Researcher: The target is the ribonuclease P protein component from Bacteroidota.

Target sequence: MRQFSFPSTEHLKLRNRVDHLFANGDRIKEGPLRVLWIASPWPLKRGVQILFNAPKRHFKLAVRRNRIKRVLREAWRLERGDFPDAEKPILMAVLHQGSDRISLDEARQSLRQVLVCIAEDRAKT

Starting minibinder: MTEREELERQREELGPKSLGRIRARAEAKGASAEQIAEARRDFLDWHEGLNDDEARELIRSDQQ

Folding the sequences together gives this model.
């Protein structure tokens, strides 16, 4: 396999950081995606820690949830470009809020708009 | 108790701890009752959607 992986150092998984994001993060809705984000109070070598979710309340089978998460991760890989910046680290959560599966193209379009929104917000400070 | 049953028990223990911290942190920043309910739903959507591998990783990282 010679595709770039989603490295574990970009995974948002430390409980204290997750709790911080859910408590304090800003929310953006784009299409079926609900995205939380916040400036990270912790240094992040890769500029971002991010998690992806497909809720059990809409998708009862674990294989379906894993497939959706994989689509969201691939969309992030394709859209993130130079957005991650270690000088301005952020925490993100990408939550699929729709009841239907999401295509790669739909996920990419929604994430592209989310990243524009975040970049505009950060430029205001 | 099987390994799967223990995993599910540990997940059920960690959820309420996070919800307590989320409420406390949101209240400290002046969040409304509606914002706290929103944060709770967002967290549960994530936490309840974890697969077994993700849950094990989360439990491991919480013990560090």
């Amino acid at each position: 396999m010679r595709q770039f992986s989603f490295p574990s150092t970009e995974h948002l998984k430390l409980r204290n950081r997750v709790d911080h994001l859910f408590a304090n993060g800003d929310r953006i809705k784009e299409g079926p995606l609900r995205v939380l984000w916040i400036a990270s109070p912790w240094p992040l070598k890769r500029g971002v820690q991010i998690l992806f979710n497909a809720p059990k309340r809409h998708f009862k089978l674990a294989v379906r949830r894993n497939r959706i998460k994989r689509v969201l991760r691939e969309a992030w890989r394709l859209e993130r470009g130079d957005f991650p910046d270690a000088e301005k680290p952020i925490l993100m959560a990408v939550l699929h809020q729709g009841s239907d599966r999401i295509s790669l193209d739909e996920a990419r379009q929604s994430l592209r708009q989310v990243l524009v929104c975040i970049a505009e917000d950060r430029a205001k400070t | 108790m099987t390994e799967r049953e223990e995993l599910e028990r540990q997940r059920e223990e960690l959820g309420p701890k996070s919800l307590g911290r989320i409420r406390a942190r949101a209240e400290a920043k002046g969040a409304s009752a509606e914002q706290i309910a929103e944060a709770r739903r967002d967290f549960l959507d994530w936490h309840e959607g974890l697969n077994d591998d993700e849950a094990r990783e989360l439990i491991r990282s919480d013990q560090q």

Modeller: All structures and shifts in binding here are computed predictions, unconfirmed by measurement.

Researcher: The first variant makes the binder changes E38->D and F43->Q in helix 2. E38 forms a salt bridge with the target's R34, and F43 rests against its V18 and F22. What happens?

Modeller: It is predicted to bind more weakly than the starting design. D38 hardly reaches R34, and Q43 keeps F22 but loses V18. A shorter acid and a polar replacement for the ring could each be costly.

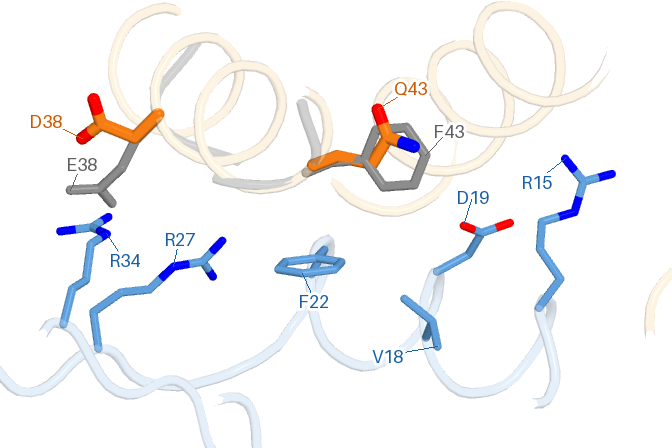
E38->D and F43->Q near the target's V18, F22 and R34, with old side chains gray, new ones orange and target residues blue. Each close-up shows one of several predicted models, with close polar atoms joined by dashes; a bond that most other predictions lack is treated as absent in the text.

Researcher: What about E57->R in helix 3? That glutamate pairs with the target's K13.

Modeller: Predicted binding stays about the same. R57 finds no lasting partner, which suggests that the original salt bridge contributes little.

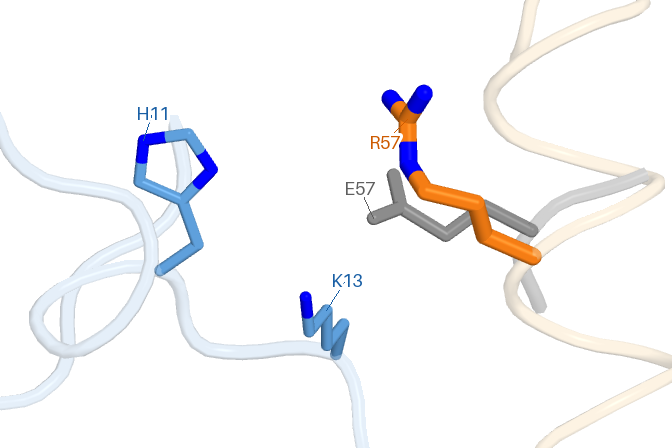
E57->R beside the target's H11 and K13.

Researcher: In the same helix, E54 has a salt bridge to the target's K69, and L58 lies along its R15. How do E54->Y and L58->F fare together?

Modeller: This variant is expected to be a weaker binder. Neither ring settles against the target, and the binder's N51 and S61 lose hydrogen bonds to N66 and the K13 backbone. The bulkier residues may unseat this stretch.

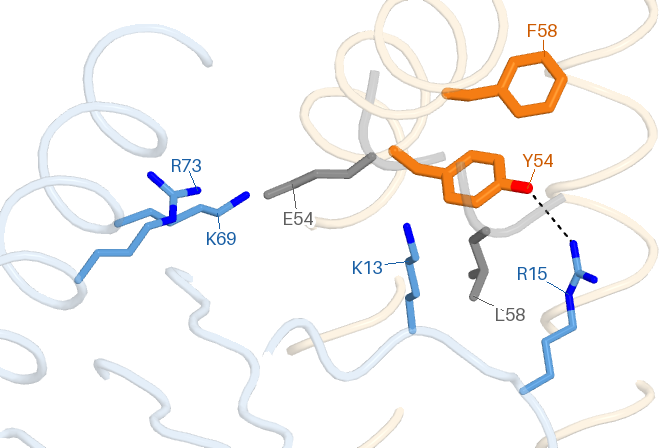
E54->Y and L58->F with the target's R15 and K69.

Researcher: And E38->N with E54->P, replacing the acids paired with the target's R34 and K69?

Modeller: The prediction is weaker binding. N38 only grazes the target's R27, and P54 holds no stable contact. The binder's D52 picks up salt bridges to R65 and K69, apparently without compensating. Lost charge may be responsible, and proline could also disturb the helix.

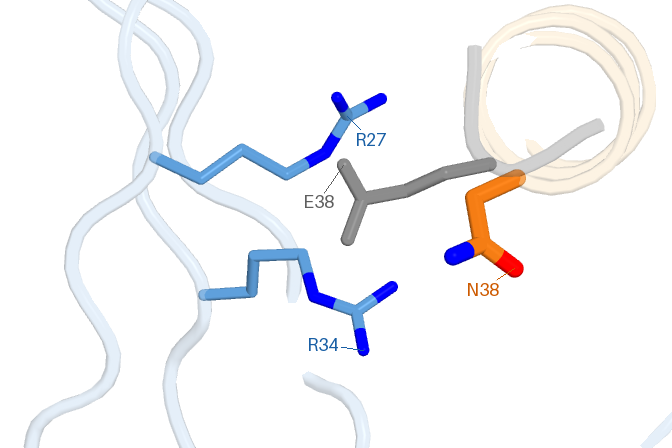
E38->N near the target's R27 and R34.

Researcher: R25, in binder helix 1, hydrogen-bonds to the target's N16 and touches its A23. What does R25->A do?

Modeller: It is expected to bind about as well as the starting design, still the best design so far. Alanine gives up N16 and only skims A23, so those hydrogen bonds seem dispensable.

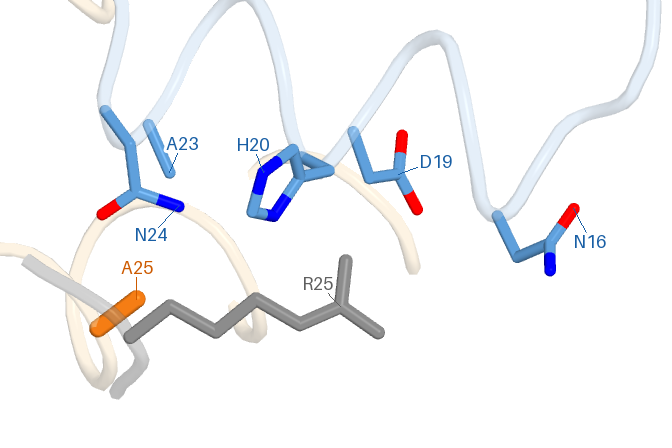
R25->A with the target's N16 and A23.

Researcher: Next are D42->M and E57->D. The binder's D42 sits against F22, L36 and L95 and forms salt bridges with R27 and R34, while E57 pairs with K13.

Modeller: Together they are predicted to bind more weakly. M42 keeps the nonpolar contacts but cannot form salt bridges, whereas D57 still pairs with K13. The missing charge at 42 is the likelier cause, though it isn't isolated.

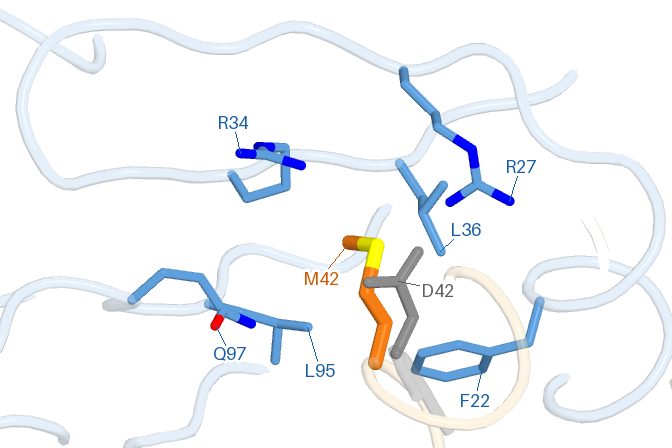
D42->M among the target's F22, R27, R34, L36 and L95.

Researcher: What about E48->D, at a helix 2 position that just brushes the target's K56?

Modeller: Expected binding is essentially unchanged. D48 is just as peripheral, so the acid's length probably matters little.

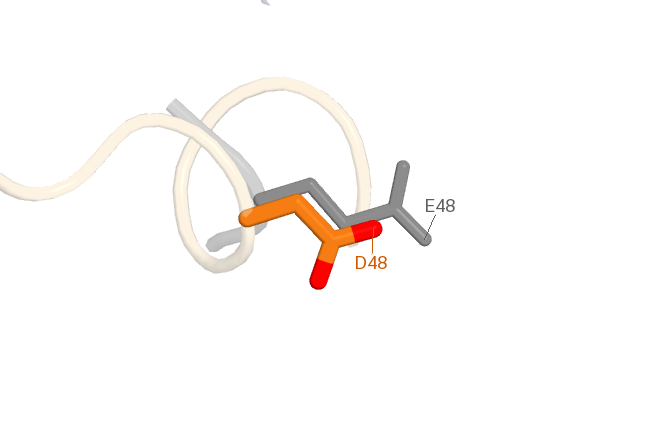
E48->D, with no target residue close enough to be drawn.

Researcher: The binder's I22, in helix 1, nestles against the target's D19, F22 and A23. How does I22->F fare?

Modeller: That variant is predicted to bind much more weakly. The new ring still meets the target's F22 and A23 but loses D19. It may be too bulky for a spot that fits isoleucine, although the contacts alone don't explain so large a drop.

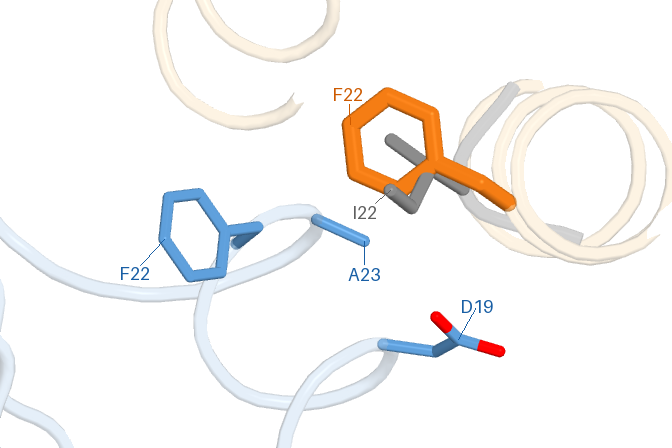
I22->F against the target's D19, F22 and A23.

Researcher: One helical turn along, A26 scarcely reaches the target's A23. What comes of A26->M?

Modeller: It is expected to be a stronger binder and becomes the best design so far. M26 makes real contact with A23, plausibly burying more nonpolar surface. Farther away, the binder's E57 gains a hydrogen bond to H11.

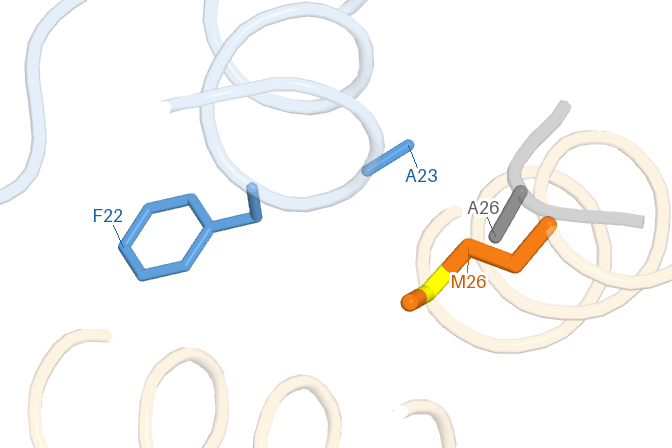
A26->M beside the target's F22 and A23.

Researcher: With M26 in place, what about S18->M? That helix 1 serine hydrogen-bonds to the target's D19.

Modeller: Tighter binding is predicted, so M18 is carried forward too. It trades the hydrogen bond for contact with the target's V18 and R15. Covering valine and the hydrocarbon stem of arginine is probably worth more than a bond that water can also supply.

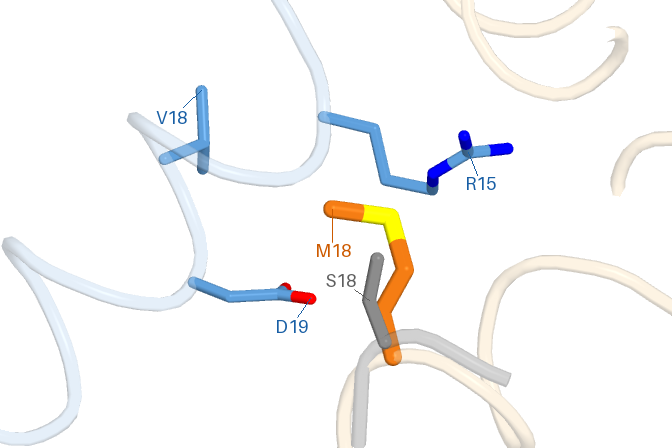
S18->M with the target's R15, V18 and D19.

Researcher: Now take I22->Q with L58->V. The isoleucine contacts the target's D19, F22 and A23, and the leucine its R15.

Modeller: This is expected to be a weaker binder than the best design so far. Q22 hydrogen-bonds to the backbone of the target's F22 and keeps A23, but loses D19, as phenylalanine does. V58 still touches R15. Isoleucine's shape may suit the site better, though the smaller valine could also contribute.

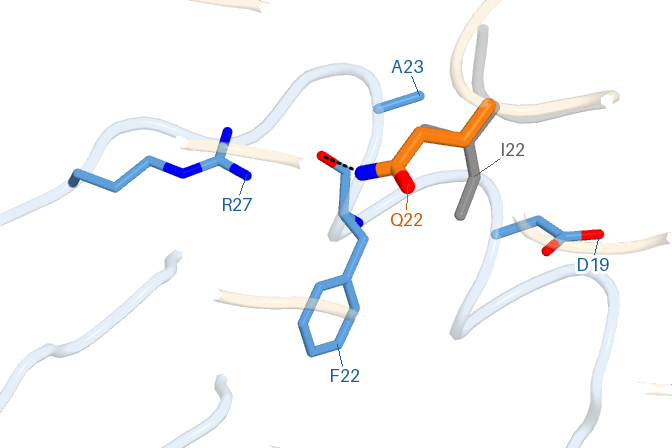
I22->Q near the target's D19, F22 and A23.

Researcher: And S61->A with D62->E? In helix 3, S61 touches the target's L14 and hydrogen-bonds to the R15 backbone, while D62 forms a salt bridge with R15.

Modeller: There is no real shift in predicted binding. A61 loses the hydrogen bond and E62 keeps the salt bridge. This end seems tolerant, unless the changes offset each other.

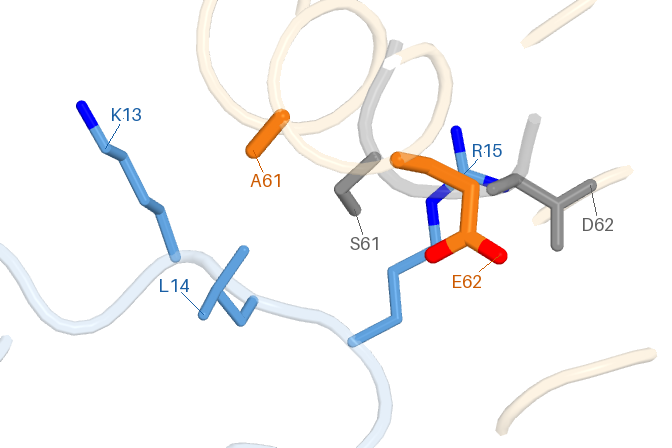
S61->A and D62->E alongside the target's K13, L14 and R15.

Researcher: What of R25->M with W46->F? R25 now touches only the target's A23, and W46, in helix 2, lies against its V18, F22, L51 and N53.

Modeller: The pair is predicted to bind more tightly, and both join the best design so far. M25 spans D19 and A23. F46 keeps V18, F22 and L51 and makes a backbone hydrogen bond with N53, while the binder's D45 loses its own. Broader coverage by methionine or a better fit of the smaller ring could explain the gain.

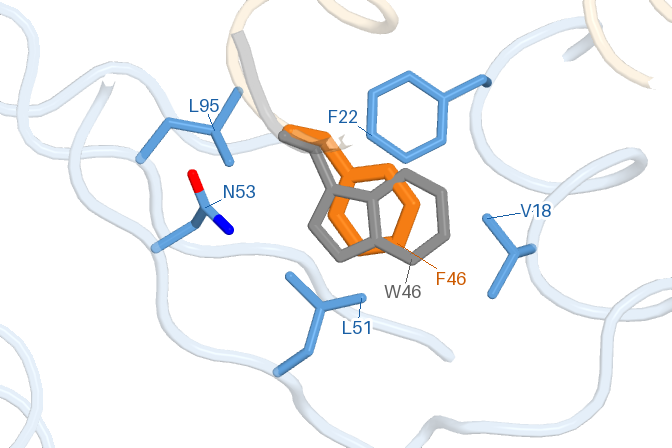
W46->F among the target's V18, F22, L51 and N53.

Researcher: The neighbouring D45 touches the target's P55, forms a salt bridge with R57 and hydrogen-bonds to Q97. What does D45->S do?

Modeller: It leaves expected binding about level. Serine hydrogen-bonds to R57 and Q97, and the binder's E48 comes against P55 and K56, perhaps making up for the lost charge.

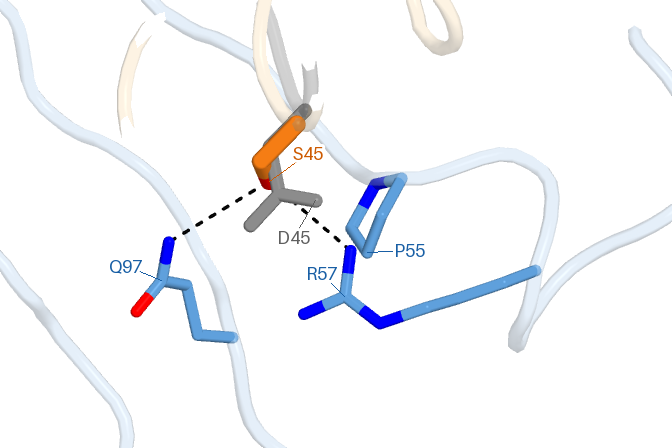
D45->S with the target's P55, R57 and Q97.

Researcher: And D45->N, replacing that same partner of P55, R57 and Q97?

Modeller: This too is predicted to bind about as tightly as the best design so far, which keeps D45. Asparagine retains P55 and hydrogen-bonds to R57, but lets go of Q97. A small polar side chain appears sufficient here.

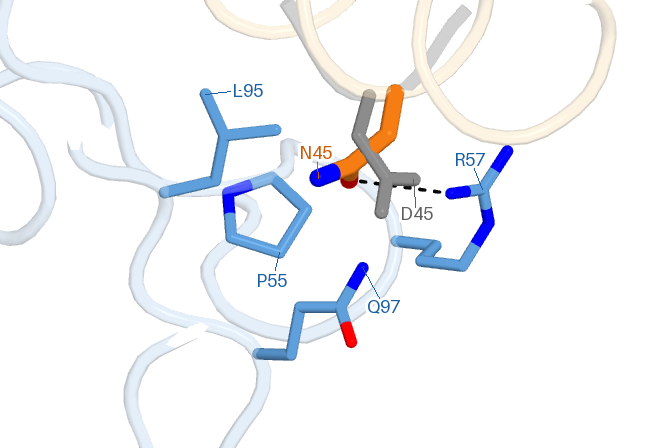
D45->N near the target's P55, R57 and Q97.

Researcher: How about A39->M with D42->K? A39 is only just in reach of the target's F22 and R27. D42 contacts F22 and L36 and pairs with R27 and R34.

Modeller: It is expected to be a far weaker binder. No reliable bound arrangement emerges, so the new contacts are unknown. Lysine would plausibly be repelled by the arginines, and methionine might crowd the interface.

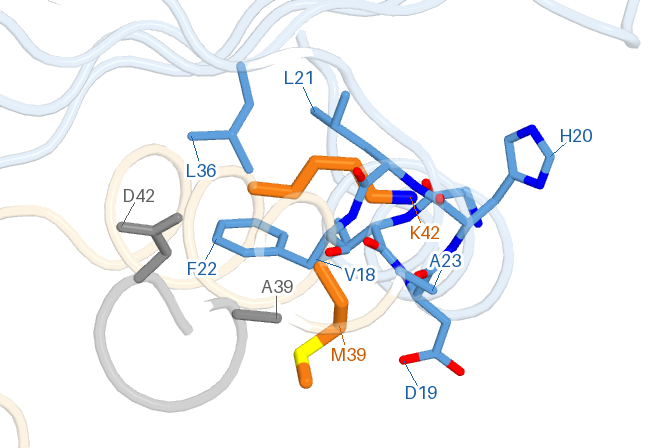
A39->M and D42->K laid onto the earlier design's pose, near the target's F22, A23 and L36.

Researcher: L50, in the binder loop after helix 2, has only glancing contact with the target's N53 and K69. What about L50->I?

Modeller: Predicted binding hardly moves. Isoleucine stays equally marginal, and the binder's N51 loses its hydrogen bond to N66 without evident cost.

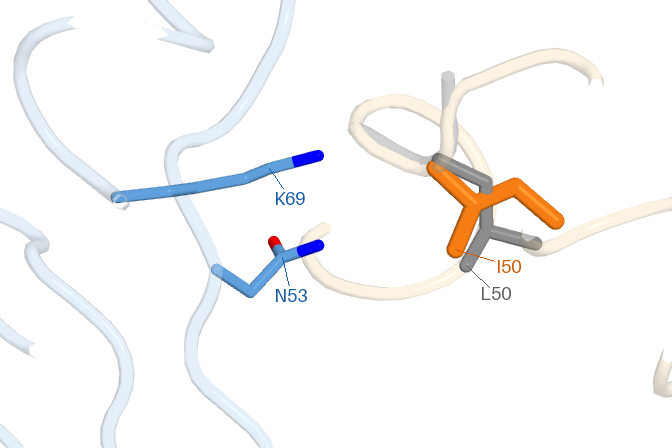
L50->I near the target's N53 and K69.

Researcher: What happens with M26->A, replacing the methionine that leans on the target's A23?

Modeller: The variant is expected to bind about equally well, and M26 stays. Alanine has little contact with A23, yet the earlier gain isn't undone. Perhaps M25, which also covers A23, now makes M26 less important.

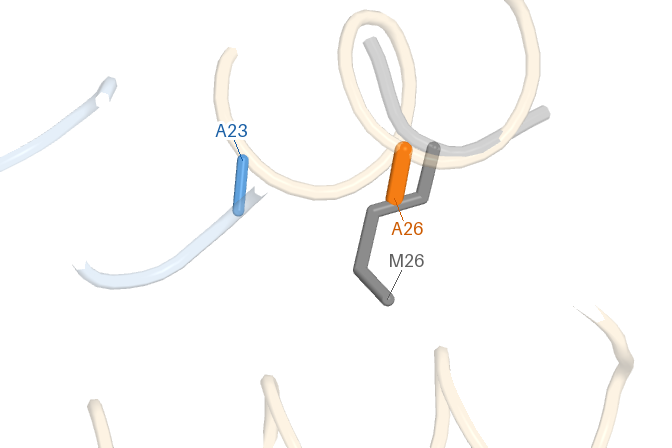
M26->A beside the target's A23.

Researcher: Which design is best overall?

Modeller: The one carrying S18->M, R25->M, A26->M and W46->F. It is predicted to bind much more tightly than the starting design, with a confidently modelled interface.

Final sequence: MTEREELERQREELGPKMLGRIRAMMEAKGASAEQIAEARRDFLDFHEGLNDDEARELIRSDQQ

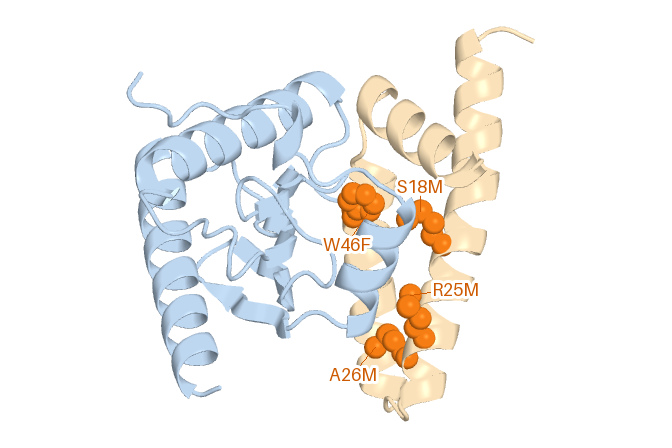
The final complex, with the target pale blue, the binder pale orange and side chains that differ from the start as orange spheres.

Researcher: So what does this target want from a binder?

Modeller: The predictions favor nonpolar coverage of the target helix bearing V18, F22 and A23. That means methionine at binder position 18, isoleucine at 22, and methionine at 25 or 26, though both may not be needed. Aromatic rings at 43 and 46 meet the target's F22, with phenylalanine at 46 favored only in combination with M25.

Around that patch, they favor acids facing the target's basic residues: D42 at R27 and R34, E38 at R34, and E54 at K69. That evidence comes from paired changes, as does the case for keeping L58 against R15. Binder positions 45, 48, 50, 57, 61 and 62 tolerate the changes tried, so not every salt bridge seems to matter.

The predictions argue most strongly against a bulky ring at 22 and against lysine at 42 combined with methionine at 39. They also disfavor aromatics at 54 and 58 together, and the variants that put glutamine at 22 or 43.